User: The target is an IraD/Gp25-like domain-containing protein from Methylococcaceae.

Target sequence: MSLLNILSAYDEKDDTDDIGDIIDNLNNILNSKQGYSYFLQNFGIPDYNHISSREIIAQAVIHDVRENIENFEPRVKLLDIVELNDDALFRLSFRIDCVVRKNARSLSMYLDPLQERYHVSSI

Starting minibinder: PSPFARSIRSLVLESGVPEEPKIHALRGLGSWYNANRYYIRERVKAEAAREGASPAEVAARIAEEEAGLRAQAIELLREQLQILKAEQEARQN

Predicted complex (target, then binder):
């Protein structure tokens, strides 16, 4: 992502609760490494390279994603994050159950461990 | 573009900090700023409902608090960029 693209986000109108903007913000948060911002030590997701258990990694992801949503995307009222059994790939898959703009919604989230990238989308 | 957006752009483009650290700082700042705007608006609207404040009074209170938040965002970004610049200079020595 280029610097100019990020700067352009500061030019946008302030009063939109567009689900697309919310999903974009979630992808930005979850793909930010924790500890890069001096004044926001809890922003983003830590690496899990010191953890060998898939189950422990999944629980850490649920915890860290919950904290990031609660702190940095309050338009999402989080209800639950549920790990899904995805036998097709060696990735971690989750369903995020939430309320957005007073409507119950579910989002898909998965973690690609080879690239350490999160992908969030509407279901 | 707003005076806020121009201030952010000027600070970043004139900082001399490498691009990747600037991208990370702006992501965090943006998410922090928008989350706090949301909390200000929700709190002020809830207070107004209890007090019977007019829409104009609500708008004025939100505008005042958001102006303070924007000033805070600029100062936090300036401080972050100074730290990143100092780290860059330390690595070059």
């Amino acid at each position: 992502m280029s610097l100019l693209n990020i700067l352009s986000a500061y030019d946008e109108k302030d009063d939109t609760d567009d689900i697309g903007d919310i999903i974009d913000n979630l992808n930005n948060i979850l793909n930010s490494k924790q500890g890069y911002s001096y004044f926001l030590q809890n922003f983003g997701i830590p690496d899990y390279n010191h953890i060998s258990s898939r189950e422990i990694i999944a629980q850490a992801v649920i915890h860290d994603v919950r904290e990031n949503i609660e702190n940095f995307e309050p338009r999402v009222k989080l209800l639950d994050i549920v790990e899904l059994n995805d036998d097709a790939l060696f990735r971690l898959s989750f369903r995020i159950d939430c309320v957005v703009r007073k409507n119950a919604r579910s989002l898909s989230m998965y973690l690609d461990p080879l690239q350490e990238r999160y992908h969030v989308s509407s279901i | 573009p707003s005076p806020f957006a121009r201030s952010i752009r000027s600070l970043v483009l004139e900082s001399g900090v490498p691009e990747e650290p600037k991208i990370h700082a702006l992501r965090g700042l943006g998410s922090w700023y928008n989350a706090n705007r949301y909390y200000i608006r929700e709190r002020v609207k809830a207070e107004a409902a209890r007090e019977g404040a007019s829409p104009a009074e609500v708008a004025a209170r939100i505008a005042e608090e958001e102006a303070g938040l924007r000033a805070q965002a600029i100062e936090l970004l300036r401080e972050q960029l100074q730290i990143l610049k100092a780290e860059q200079e330390a690595r070059q020595n």

All structures and binding effects here are computed, not measured.

Binder E20, on helix 2, only grazes target Y36. Is E20H predicted to give a better binder?

Reply: No, it is predicted to be comparable. Histidine also just brushes Y36, so this position probably contributes little. The starting design remains the baseline.

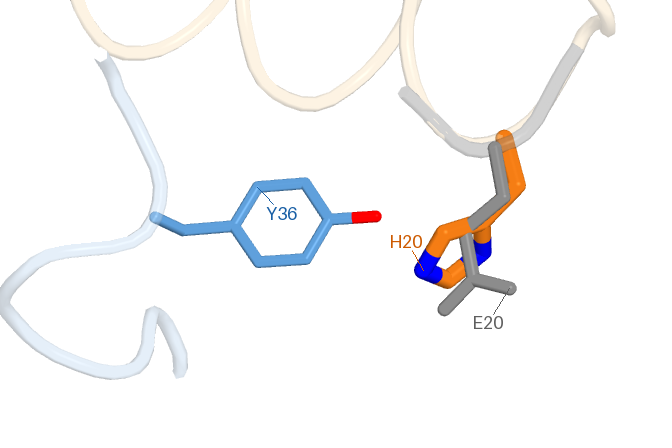
E20H beside target Y36, with the old side chain gray, the new one orange and target residues blue. Each close-up shows one of several predicted models, with close polar atoms joined by dashes; the text counts only contacts that most of the models share.

User: Binder R9, on helix 1, contacts target L7 and forms a salt bridge with D11, while binder R41, on helix 2, pairs with target D15. Is R9W/R41W likely to strengthen binding?

Reply: No, it probably weakens it. W9 lies against target L4 and L7, and W41 skims D14. Both salt bridges vanish, and the added bulk apparently cannot compensate.

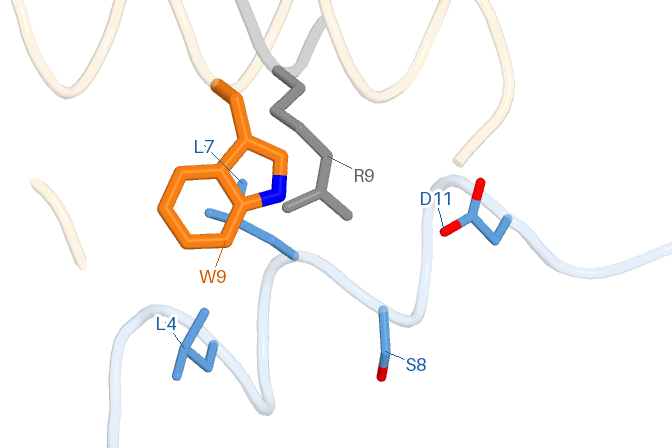
R9W with target L4, L7, S8 and D11.

User: On helix 2, binder L26 rests against target I6, L7 and Y10, and binder L29 lightly touches Y10 and L40. Does L26D/L29Q make the binder less effective?

Reply: Yes, it is predicted to be far less effective. No reliable bound arrangement emerges. Burying a charge and a polar group against this greasy surface is probably costly.

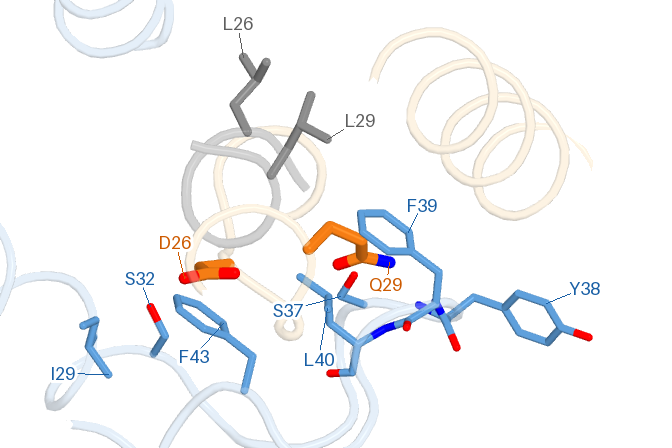
L26D/L29Q laid onto the baseline's pose, with target I29, F39, L40 and F43.

User: Binder S31 hydrogen-bonds to target N25 and touches F43, while binder A73, on helix 3, has no lasting contact. Does S31A/A73V disrupt association?

Reply: No, association is predicted to improve, making this the baseline. A31 nestles against target F43 and F72, and V73 grazes Y10. Binder R70 gains a salt bridge to target E12, while R41 loses its own. Alanine plausibly suits the aromatic pocket, though either swap could be responsible.

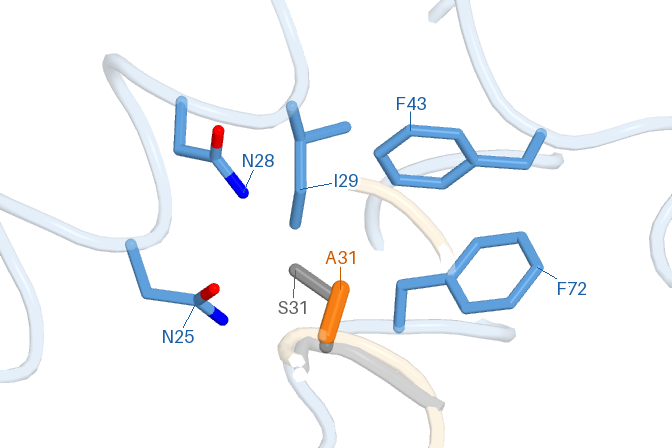
S31A with target N25, F43 and F72.

User: Binder R27, on helix 2, now touches target I6, N28 and F43, hydrogen-bonding to N28 and the N31 backbone. Is R27Q a stronger or weaker binder than the baseline?

Reply: Stronger, by prediction, and it becomes the baseline. Q27 keeps that packing and its backbone bond to N28, trading the other hydrogen bonds for one to target S32. Binder L84 and E87 also engage target Y38. A shorter, neutral amide may fit this partly nonpolar site better.

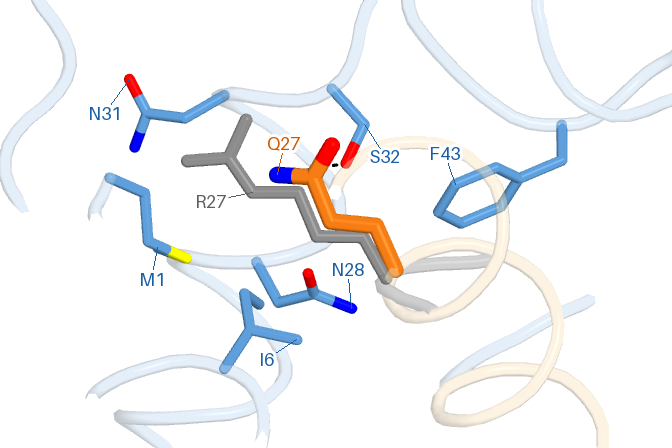
R27Q with target I6, N28, N31, S32 and F43.

User: Binder R9 still pairs with target D11, and binder L76, on helix 3, brushes target F39. Can R9M/L76E out-bind the baseline?

Reply: No, it is predicted to fall far short. M9 retains target L7 but loses the salt bridge, and E76 presses against F39. Both the missing charge pair and an acid beside an aromatic ring could hurt.

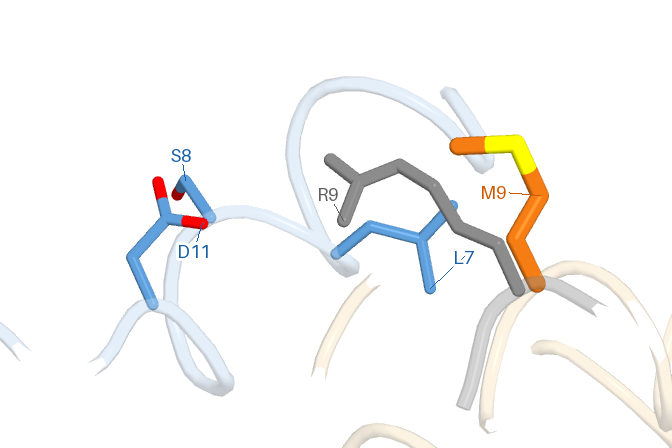
R9M with target L7, S8 and D11.

User: On helix 2, binder E19 leans on target L3, and binder H24 on target Y36. Is E19S/H24Y predicted to bind better?

Reply: No, it is predicted to be much worse. Y24 still meets Y36, but S19 hardly reaches L3, and binder L26 loses target L7. Reduced cover over these leucines may contribute.

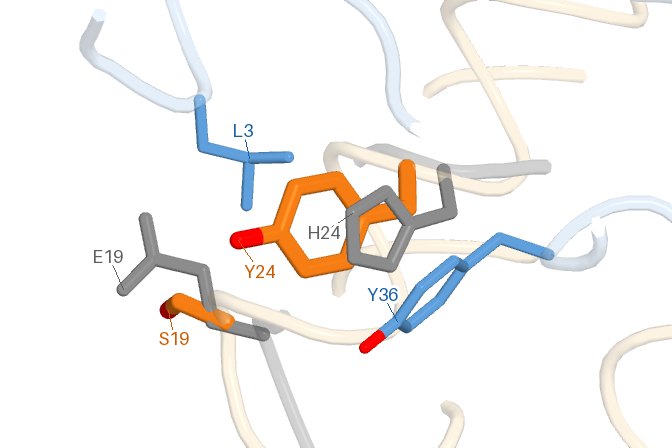
E19S/H24Y with target L3 and Y36.

User: Binder Y39 sits against target P74, and binder R70 pairs with target E12. Is Y39F/R70Y likely to strengthen binding?

Reply: No, it probably weakens it. F39 keeps the proline contact, whereas Y70 finds no stable partner. The lost salt bridge is a plausible cause, although binder Q27 also loses its bond to target S32.

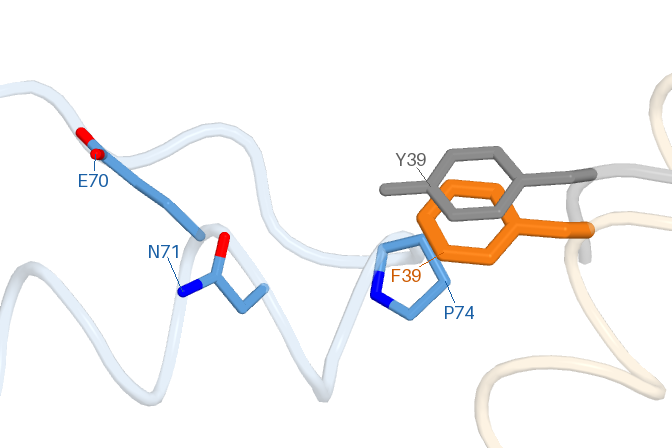
Y39F with target E70, N71 and P74.

User: Binder Q27 hydrogen-bonds to target N28 and S32, and neighboring binder G28 skims target S37, L40 and F43. Does Q27T/G28F make the binder less effective?

Reply: Yes, far less effective in the predictions. T27 loses both hydrogen bonds and target I6. F28 reaches target F39, L40, F43 and F72, but binder A31 loses F72 and W32 loses L40. The ring may crowd out its neighbors.

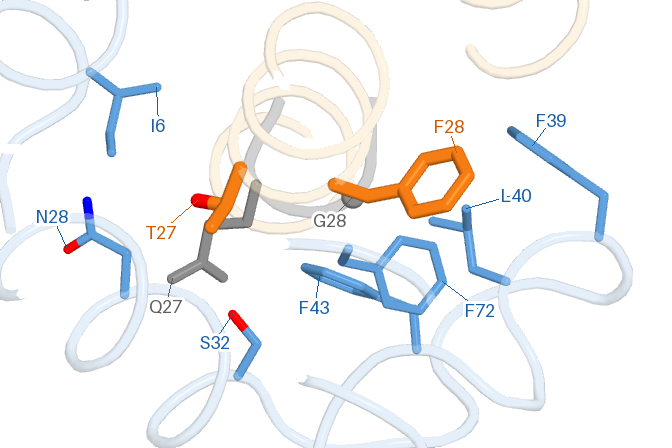
Q27T/G28F with target N28, S32, F39, L40, F43 and F72.

User: Binder L26 contacts target I6, L7 and Y10, with a backbone hydrogen bond to Y10, and binder R41 now only grazes target T16. Does L26W/R41Y disrupt association?

Reply: Yes, the predicted disruption is severe. W26 loses L7 and the hydrogen bond, Y41 has no steady partner, and binder R9 separates from target D11. Tryptophan is probably too large for the leucine's site.

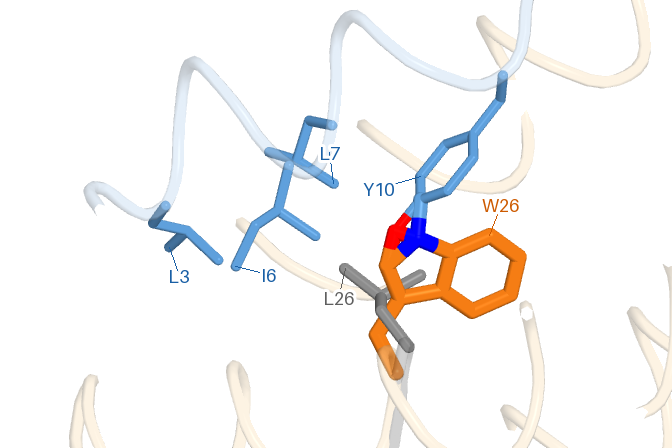
L26W with target L3, I6, L7 and Y10.

User: Binder R9 pairs with target D11, and binder E79, on helix 3, touches target F39. Is R9E/E79D stronger or weaker than the baseline?

Reply: Much weaker, as modelled. E9 keeps target L7 but puts a negative charge near D11, which likely repels it. The shorter D79 no longer holds F39.

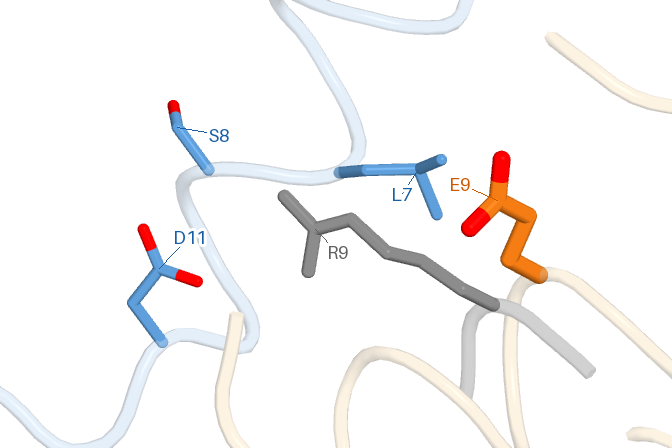
R9E with target L7, S8 and D11.

User: Binder R9 contacts target L7 and D11, and binder H24 contacts target Y36. Can R9A/H24K out-bind the baseline?

Reply: No, it is expected to fall well behind. A9 barely reaches L7 and cannot pair with D11, while K24 leaves Y36. Binder E19 and I23 also lose target L3, suggesting a wider loosening.

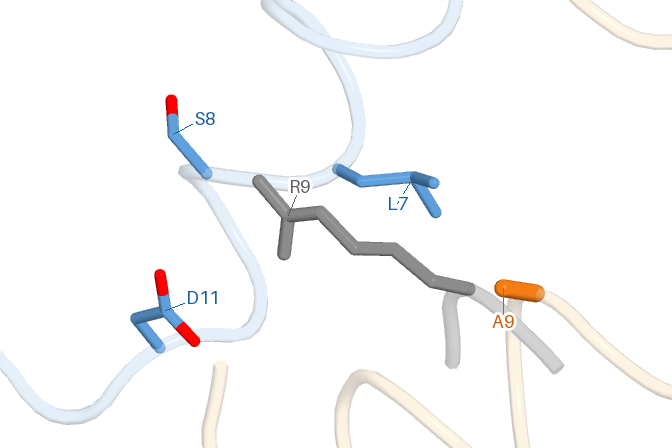
R9A with target L7, S8 and D11.

User: On helix 2, binder G30 hydrogen-bonds through its backbone to target Y10, and binder R37 brushes target K13 and T16. Is G30A/R37K predicted to bind better?

Reply: Yes, it is predicted better and becomes the baseline. A30 keeps the bond and adds packing against Y10, while K37 makes no lasting contact. The added methyl may fill a gap and steady the helix, though neither swap is tested alone.

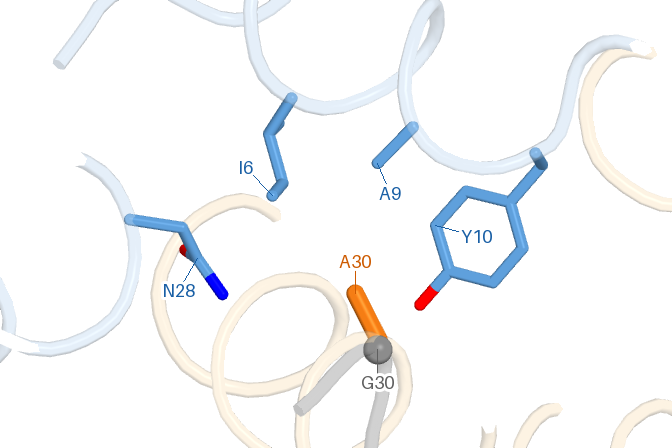
G30A with target I6, A9, Y10 and N28.

User: Binder R9 pairs with target D11, and binder Q27 now touches target M1 as well as bonding to N28 and S32. Is R9N/Q27V likely to strengthen binding?

Reply: No, it probably weakens it greatly. N9 keeps only target L7, and V27 retains most of the packing but neither hydrogen bond. Nonpolar contact alone seems insufficient at one or both sites.

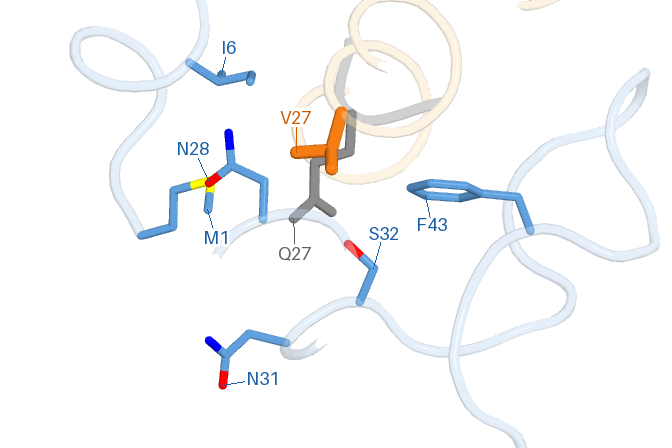
Q27V with target M1, I6, N28, S32 and F43.

User: Binder E19 rests on target L3, and binder K37 has no steady partner. Does E19F/K37R make the binder less effective?

Reply: Yes, it is computed to be much less effective. F19 leaves L3 and just grazes target M1, while R37 skims D11, E12 and K13. Binder R9 loses its salt bridge, which may matter, but the contacts don't show which swap causes that.

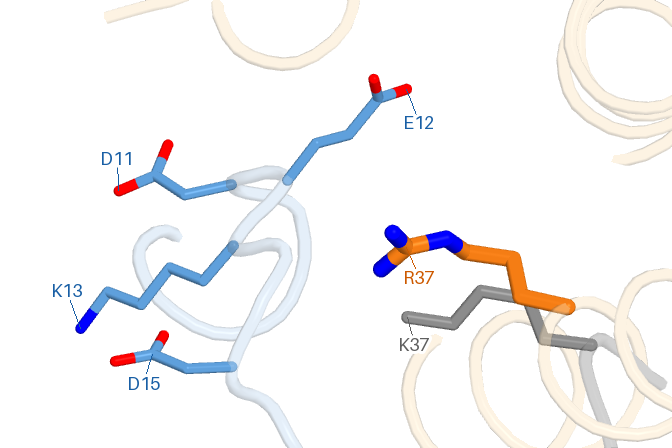
K37R with target D11, E12, K13 and D15.

User: Binder G28 lightly touches target L40 and F43, and binder R41 grazes target T16. Does G28Y/R41V disrupt association?

Reply: Yes, it is predicted to disrupt it badly. Y28 meets target S37, F39, L40 and F43, and V41 has no stable contact. Binder W32 loses target F39, and binder N34 loses N25 and its bond to F72. As with phenylalanine, a ring at 28 may displace its neighbors.

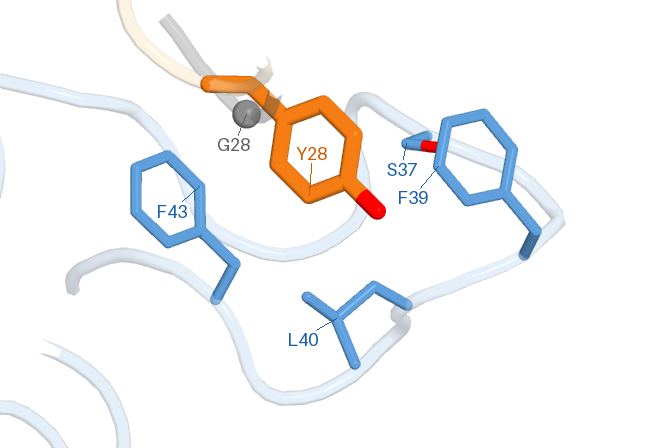
G28Y with target S37, F39, L40 and F43.

User: Which design comes out best overall?

Reply: The one carrying R27Q/G30A/S31A/R37K/A73V, which is predicted to bind far better than the start, with a confidently modelled interface.

Final sequence: PSPFARSIRSLVLESGVPEEPKIHALQGLAAWYNANKYYIRERVKAEAAREGASPAEVAARIAEEEAGLRAQVIELLREQLQILKAEQEARQN

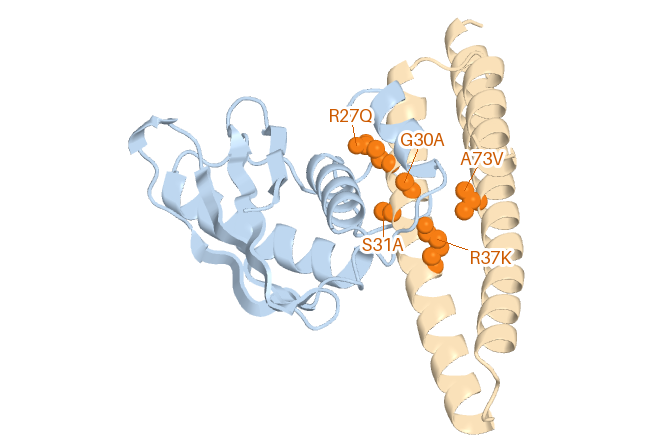
The final complex, with the target pale blue, the binder pale orange and side chains that differ from the start as orange spheres.

User: What does this target want from a binder?

Reply: The predictions favor a closely fitted helix 2. Binder position 26 suits a medium hydrophobic side chain against target I6, L7 and Y10, and 27 suits glutamine, bonding to target N28 and S32. Alanines at 30 and 31 fit against target Y10 and the F43/F72 pair. Further along, binder W32 covers target F39 and L40, N34 supplies hydrogen bonds, and Y38 and Y39 lie on target P74.

At the edges, the predictions favor binder R9 paired with target D11, E19 over target L3, and H24 on target Y36, with helix 3 covering target Y38 and F39.

They disfavor replacing R9, placing an acid or tryptophan at 26, short branched residues at 27, and aromatic rings at 28. These warnings all come from paired swaps, so the blame on any single position remains an inference.